The binder covered a largely hydrophobic surface on a winged helix DNA-binding domain-containing protein from Micrococcales. Helices supplied most of that surface, with a row of leucines interrupted by an arginine, and a short loop completed it.

The target sequence: MNDDGFDPVIHPLARLRICALLDPVHHEAFATVRGLLGFTDSTLSKHIRVLIDAGYLEPTNAGRSGRRPVTLAMTRAGRESFHRHIEALNQLAGTPKETNP

The starting binder, a nanobody of 121 residues: EVQLVESGGGLVQPGGSLRLSCAASGSILNIFLMAWYRQAPGKGRELVAGINIEGNAVYADSVKGRFTISRDNAKNTLYLQMNSLRPEDTAVYYCAFGIELSGSTFVRIYWGQGTLVTVSS

Structure prediction before any mutation:
Amino acid sequence: MNDDGFDPVIHPLARLRICALLDPVHHEAFATVRGLLGFTDSTLSKHIRVLIDAGYLEPTNAGRSGRRPVTLAMTRAGRESFHRHIEALNQLAGTPKETNP
Amino acid sequence: EVQLVESGGGLVQPGGSLRLSCAASGSILNIFLMAWYRQAPGKGRELVAGINIEGNAVYADSVKGRFTISRDNAKNTLYLQMNSLRPEDTAVYYCAFGIELSGSTFVRIYWGQGTLVTVSS
Repeated sequence: MNDDGFDPVIHPLARLRICALLDPVHHEAFATVRGLLGFTDSTLSKHIRVLIDAGYLEPTNAGRSGRRPVTLAMTRAGRESFHRHIEALNQLAGTPKETNP
Repeated sequence: EVQLVESGGGLVQPGGSLRLSCAASGSILNIFLMAWYRQAPGKGRELVAGINIEGNAVYADSVKGRFTISRDNAKNTLYLQMNSLRPEDTAVYYCAFGIELSGSTFVRIYWGQGTLVTVSS
């Protein structure tokens, strides 16, 4: 983990979008995530594998058998890293709008 | 910044219909997701429906055939038509916009305050 809060596993836009979609829910169907983000099966599966290997998504039975995962869920570690990454990006983009006088 | 305001919630009997609206204001840039989520008391938040970047709708299995998501680009408004409502649809419904900034390394989800839908006889 980088001390600056950025996570290189989450930083690529595809995985950033996946994390953003999974963060608000306990789990989501693979087909739903694929449809919402406009990925092919193979592209989504590749990103999911990277996230699982990093410990950010729950391992699945489909992953062990080589089949596509049916249900996707972020781990606590994945959510924490995603939120830290987003906070770091917000700090680069500047502070929130100031209150008007 | 983007502000989202939901409306259209209320009390309805089983089998009834409601139409939710979500008005978006502010600087709207690259939208990769427009969606409705819901959270029932004591339950986790779940996706209900979304419109992807291609403009295609995606629905949770529990609402397919009963709910229709749509948008009005001229008014920056997202809608959810809910038909054949059931007690298990009771929840606070949230509008969410996923937005990307500055060459796509920055992603933010904006949320409305929520609108309560109660389905009870």

All structures and binding outcomes here were computational predictions, and none came from an assay. Numbering runs sequentially along each chain, without an antibody scheme. Each step mutated the incumbent, the best binder so far, and was compared with it.

## Step 1: positions 100 and 106

Following two mutations in the binder's CDR3 loop, E to D at position 100 and F to Y at position 106, the complex showed improved predicted binding. The shorter acid kept the salt bridge to target R17 but gave up contact with L13. Y106 stayed against target L89, losing the phenylalanine's contact with N90. These losses did not explain the gain, and neither mutation could take sole credit. Both were carried forward.

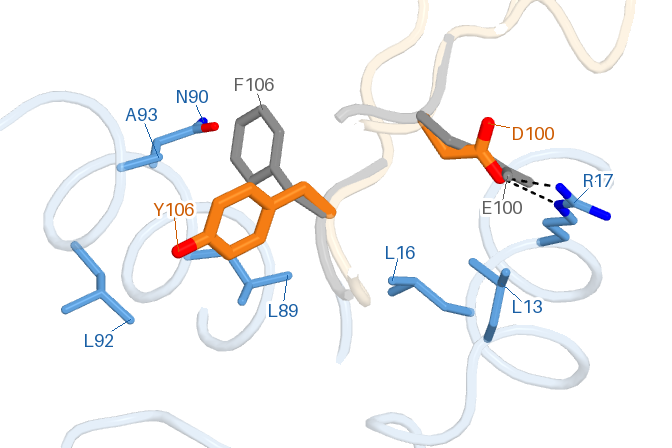
E to D at position 100 and F to Y at position 106 near target R17, L89 and N90, with old side chains gray, new ones orange and target residues blue. Dashes in these pictures mark polar contacts in a single prediction; the text goes by what most predictions agree on, which may be fewer bonds.

## Step 2: position 98

The computed effect of G to H at position 98, also in CDR3, was better engagement than the incumbent's. Glycine had made no lasting contact, whereas the histidine ring rested against target L21, probably filling unused space. Binder N52 also gained a hydrogen bond to the backbone of target L36. H98 joined the incumbent.

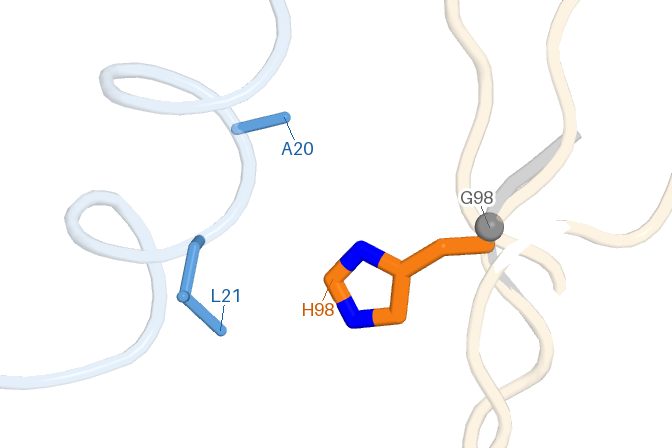
G to H at position 98, beside target A20 and L21.

## Step 3: position 29

L to S at position 29, in CDR1, was predicted to come out about level with the incumbent. Neither side chain engaged the target, which probably explained why trading a greasy residue for a polar one mattered so little. L29 stayed.

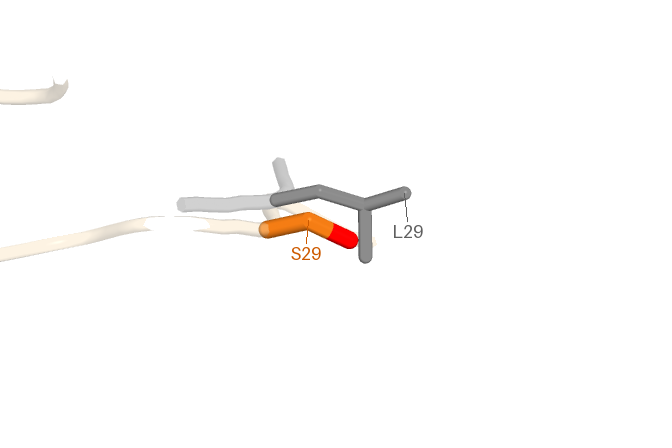
L to S at position 29, with no target residue close enough to draw.

## Step 4: positions 98 and 105

With H to Q at position 98 and T to P at position 105, the binder's modelled hold loosened. Glutamine only brushed target A20 and L21. In CDR3, T105 had touched and hydrogen-bonded to target H11, while proline, lacking a hydroxyl, merely grazed L13 and L16. Either loss could have been responsible, and the pair was dropped.

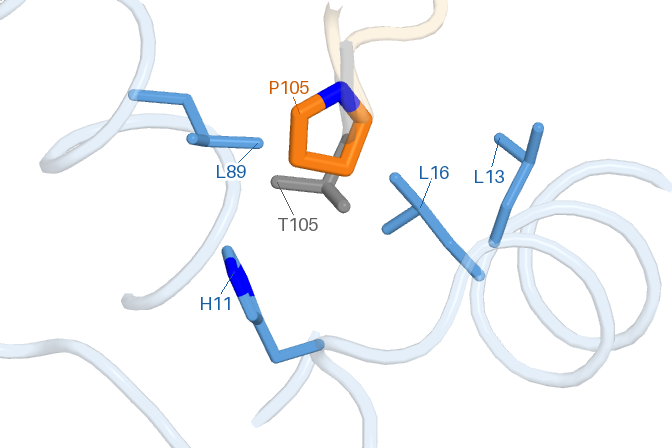
T to P at position 105, near target H11, L13 and L16.

## Step 5: position 100

With D to P at position 100 installed, the design was predicted to be a far inferior binder. Aspartate had paired with target R17 and touched L13, and proline did neither. Losing the charge likely hurt, and the ring may also have constrained the loop awkwardly. D100 remained.

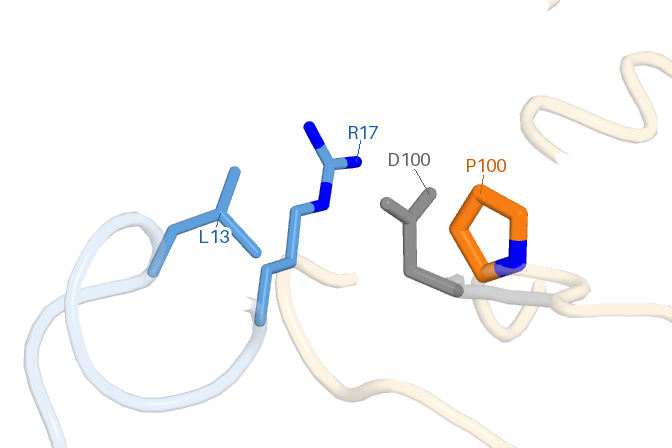
D to P at position 100, near target L13 and R17.

## Step 6: position 32

The variant with F to W at position 32 was expected to bind about as tightly as the incumbent. Both rings lay against target R17 and L37 from CDR1, so the larger one apparently fitted without finding anything new. F32 was kept.

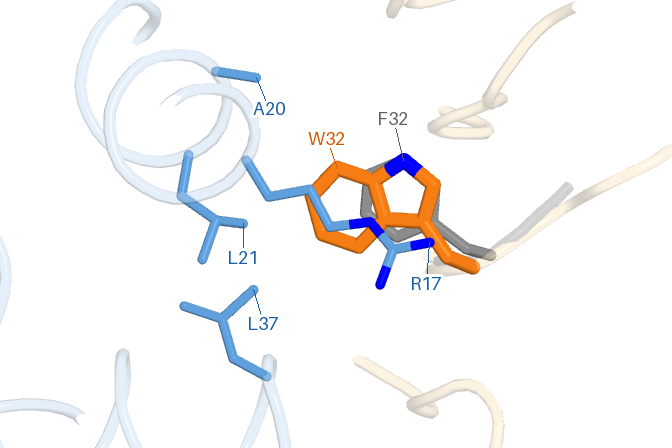
F to W at position 32, beside target R17 and L37.

## Step 7: positions 50 and 105

Following G to L at position 50 and T to H at position 105, predicted binding was severely impaired. G50, in CDR2, had just skimmed target L36, and T105 had hydrogen-bonded to target H11. The variant could not be placed reliably, leaving no new contacts to interpret. Crowding at position 50 was plausible, though the pair could not establish it. Both were discarded.

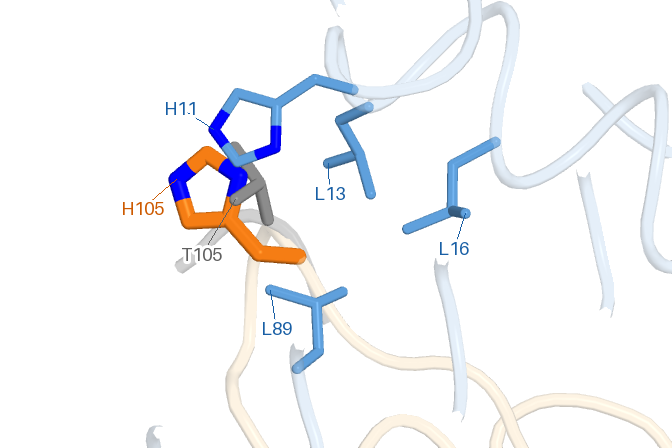
T to H at position 105, with target H11, L13 and L16.

## Step 8: position 32

For F to L at position 32, computed engagement was comparable to the incumbent's. Leucine still touched target R17 but no longer reached L37, suggesting that an aromatic ring was optional. Binder D100 lost its salt bridge in this model with no evident penalty, perhaps offset by new contacts such as binder L33 against target L21. The incumbent stood.

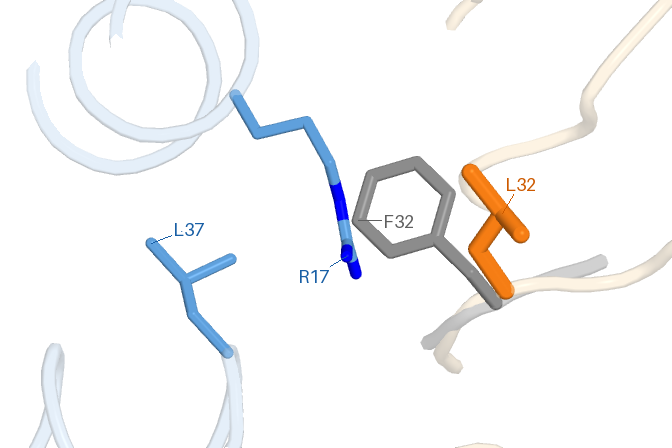
F to L at position 32, near target R17 and L37.

## Step 9: positions 100 and 109

D to I at position 100, together with I to P at position 109, came out behind the incumbent in the prediction. I100 leaned on target L13, L16 and R17 but could not pair with the arginine's charge. At the far end of CDR3, proline lost I109's faint contact with target A20 and P24. The binder also settled differently, separating H98 from target L21, so the cause was hard to assign. Neither mutation was kept.

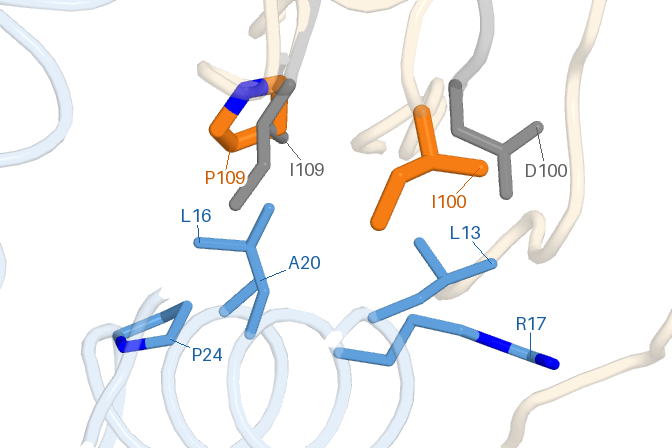
D to I at position 100 and I to P at position 109, with target L13, L16, R17, A20 and P24.

## Step 10: position 50

With G to N at position 50, the predicted hold loosened sharply. Where glycine had sat lightly against target L36, asparagine left the binder without a trustworthy docked position. This mutation came alone, suggesting that even a modest polar side chain was hard to accommodate there. Glycine stayed.

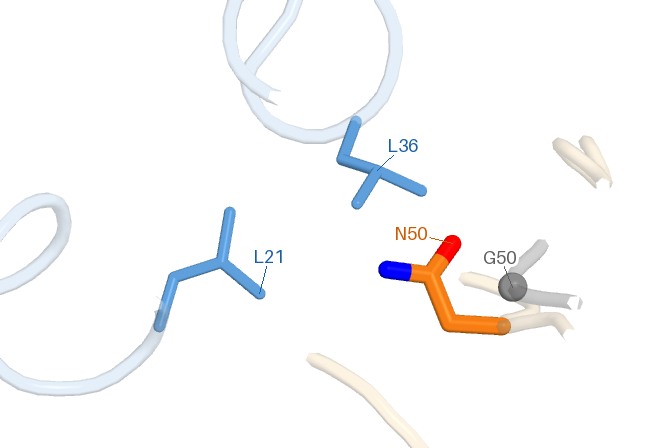
G to N at position 50, near target L21 and L36.

## Step 11: positions 98 and 100

H to G at position 98 and D to L at position 100 produced a far inferior binder in the model. Glycine surrendered the histidine's contact with target L21, undoing step 2. Leucine touched target L13 and R17 but formed no salt bridge. Both changes probably contributed, and both were rejected.

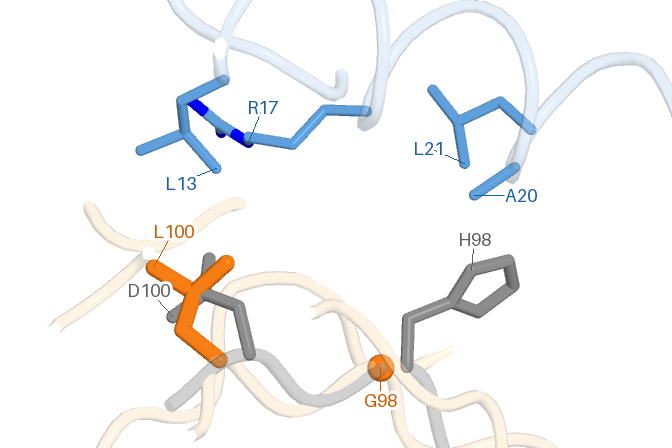
H to G at position 98 and D to L at position 100, near target L13, R17, A20 and L21.

## Step 12: position 100

One would expect the variant with D to Y at position 100 to bind more weakly than the incumbent. Tyrosine kept neither the salt bridge to target R17 nor the contact with L13. As with proline, isoleucine and leucine, an uncharged residue seemed a poor substitute for the acid. D100 was retained.

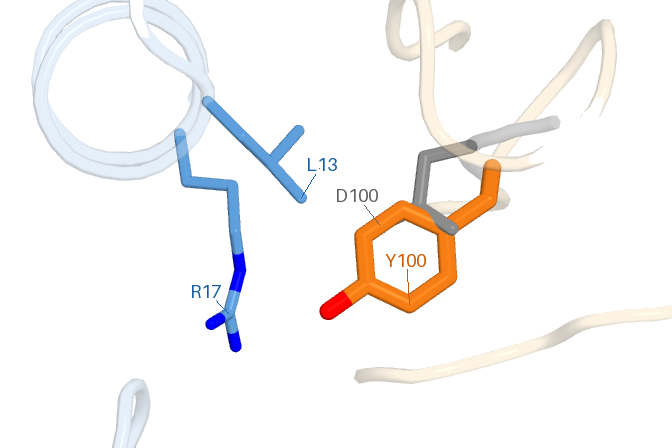
D to Y at position 100, beside target L13 and R17.

## Step 13: positions 101 and 107

Following L to P at position 101 and V to P at position 107, both in CDR3, predicted binding improved. L101 had not engaged the target, but P101 met target L16. Position 107 moved from target L16, A20 and F82 to I86 and L89. Prolines restrict the backbone and may have favored a loop shape suited to these hydrophobic residues, although their separate roles were unresolved. Both entered the incumbent.

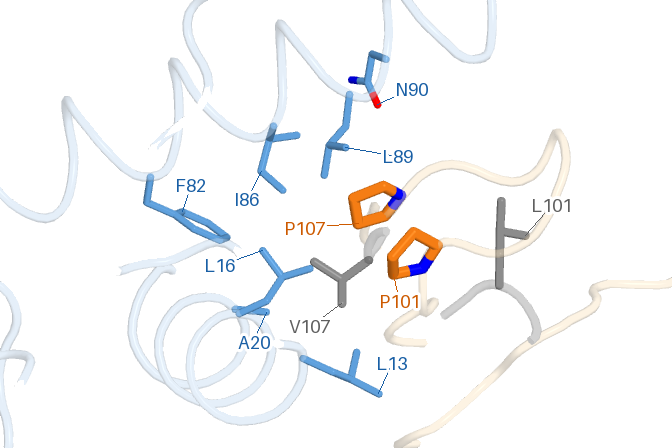
L to P at position 101 and V to P at position 107, with target L16, A20, F82, I86 and L89.

## Step 14: positions 50 and 59

With G to N at position 50 and Y to H at position 59, computed engagement fell far below the incumbent's. These CDR2 residues had lightly touched target L36 and T32, respectively, and the variant yielded no dependable complex. N50 alone had done the same in step 10, so little could be learned about H59. Neither was adopted.

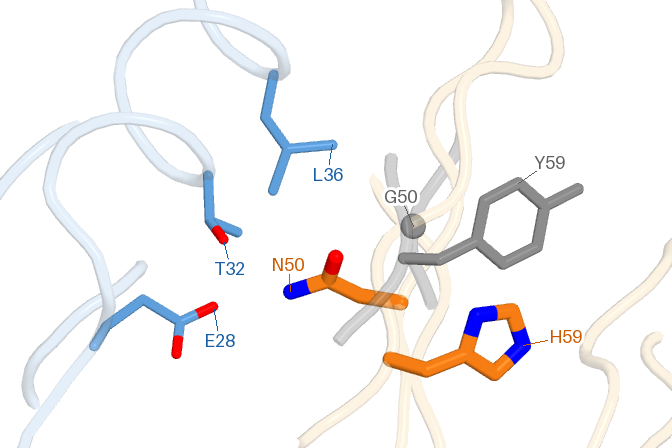
G to N at position 50 and Y to H at position 59, near target E28, T32 and L36.

## Step 15: position 107

P to T at position 107 came out roughly level with the incumbent in the prediction. Threonine lost the proline's contacts with target I86 and L89, and binder H98 slipped off target L21. The contacts did not explain the tie, which suggested that P107 was not essential. It nevertheless stayed.

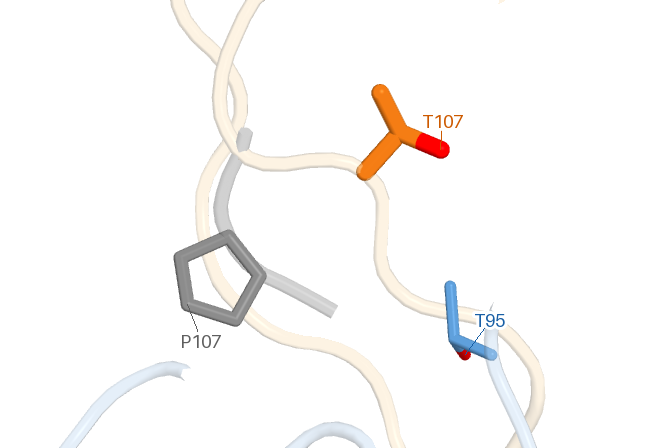
P to T at position 107 with target T95, the old binder overlaid on the new pose.

## Step 16: positions 56 and 98

With N to W at position 56 and H to V at position 98, the modelled hold weakened greatly. In CDR2, W56 merely traded a glancing contact with target L36 for one with G35. Valine grazed target A20 and seemed too short to reach L21 as histidine had. The blame could not be divided, and both were dropped.

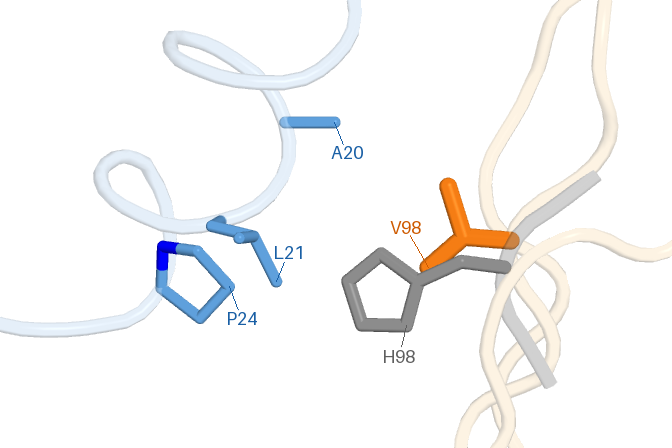
H to V at position 98, near target A20, L21 and P24.

## Step 17: position 106

With Y to W at position 106 installed, the design was a roughly equivalent binder by prediction. Tyrosine had rested on target N90. Tryptophan spread across L16, I86 and L89, and its backbone hydrogen-bonded to N90. However, binder P107 lost I86 and L89, so the larger ring apparently took over its neighbor's contacts for no net gain. Y106 remained.

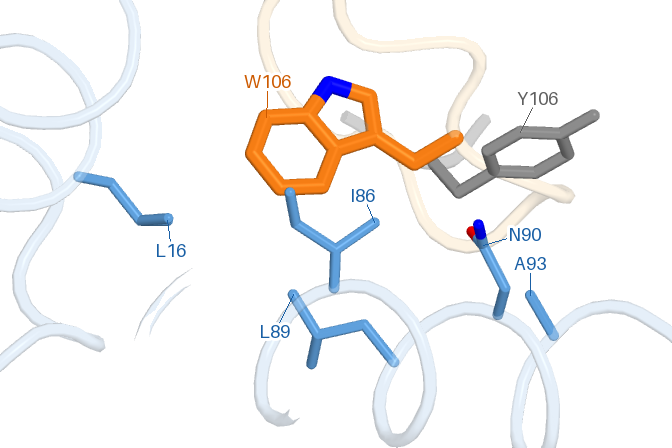
Y to W at position 106, among target L16, I86, L89 and N90.

## Step 18: positions 50 and 98

The variant with G to Q at position 50 and H to L at position 98 was expected to bind far more weakly. It replaced the residues facing target L36 and L21, and no credible binding arrangement emerged. Given the earlier results at position 50, glutamine could have sufficed, leaving L98's effect uncertain. The incumbent was unchanged.

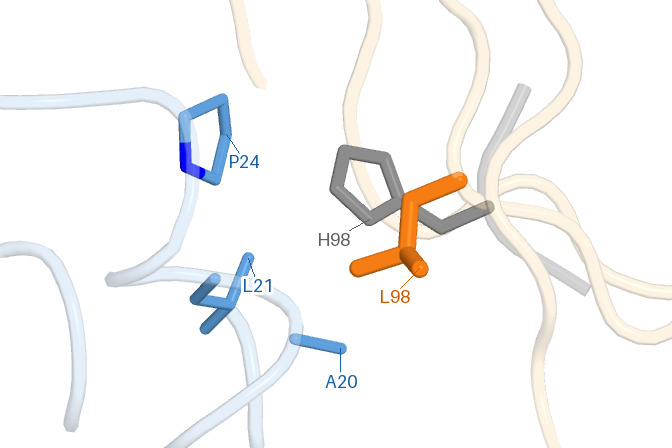
H to L at position 98, with target A20, L21 and P24.

## Step 19: position 50

Following G to I at position 50, predicted binding was heavily impaired. Isoleucine pressed against target L36, which glycine had only skimmed, but the binder shifted. Its V58, H98 and P107 lost contact with target G35, L21 and I86, respectively. Added bulk probably pushed the surfaces out of register, so G50 stayed.

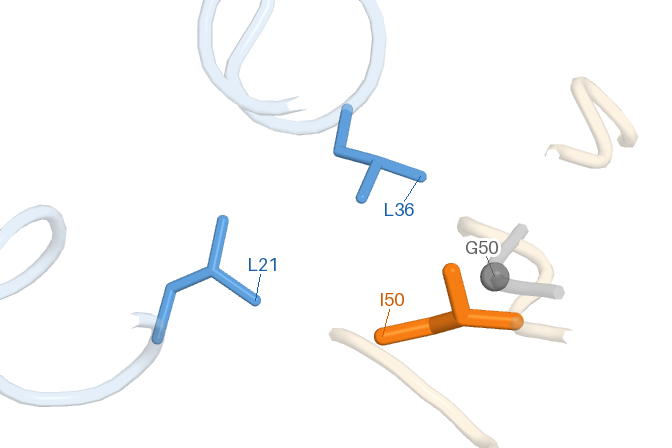
G to I at position 50, beside target L21 and L36.

## What the predictions favored

The best design came from step 13 and combined H98, D100, P101, Y106 and P107. Its modelled interface was confident, and its predicted binding was far better than the starting binder's.

The final sequence: EVQLVESGGGLVQPGGSLRLSCAASGSILNIFLMAWYRQAPGKGRELVAGINIEGNAVYADSVKGRFTISRDNAKNTLYLQMNSLRPEDTAVYYCAFHIDPSGSTYPRIYWGQGTLVTVSS

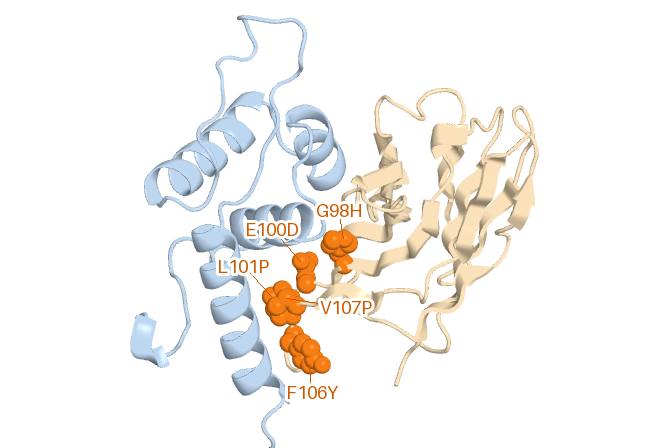
The final complex, with the target pale blue, the binder pale orange and side chains that differ from the start as orange spheres.

The predictions favored a binder whose CDR3 matched both the target's leucines and its arginine: histidine at position 98 against L21, and an acid at position 100 facing R17. The proline pair at 101 and 107 met target L16, I86 and L89, though threonine served about as well at 107. Binder position 106 accepted tyrosine or tryptophan near target N90, and position 32 accepted any of the hydrophobic residues tried beside R17.

Around this core, binder L33, N52 and V58 held the region of target L36, while framework residues Y37, R45, L47 and W111 covered the loop from P24 to E28. None of these was mutated, so their preferences remained untested.

The models argued against uncharged residues at position 100 and, less conclusively because the mutations came in pairs, against replacing H98 or T105. Above all, they favored keeping glycine at position 50, where every side chain tried, polar or hydrophobic, came with a large predicted loss of binding.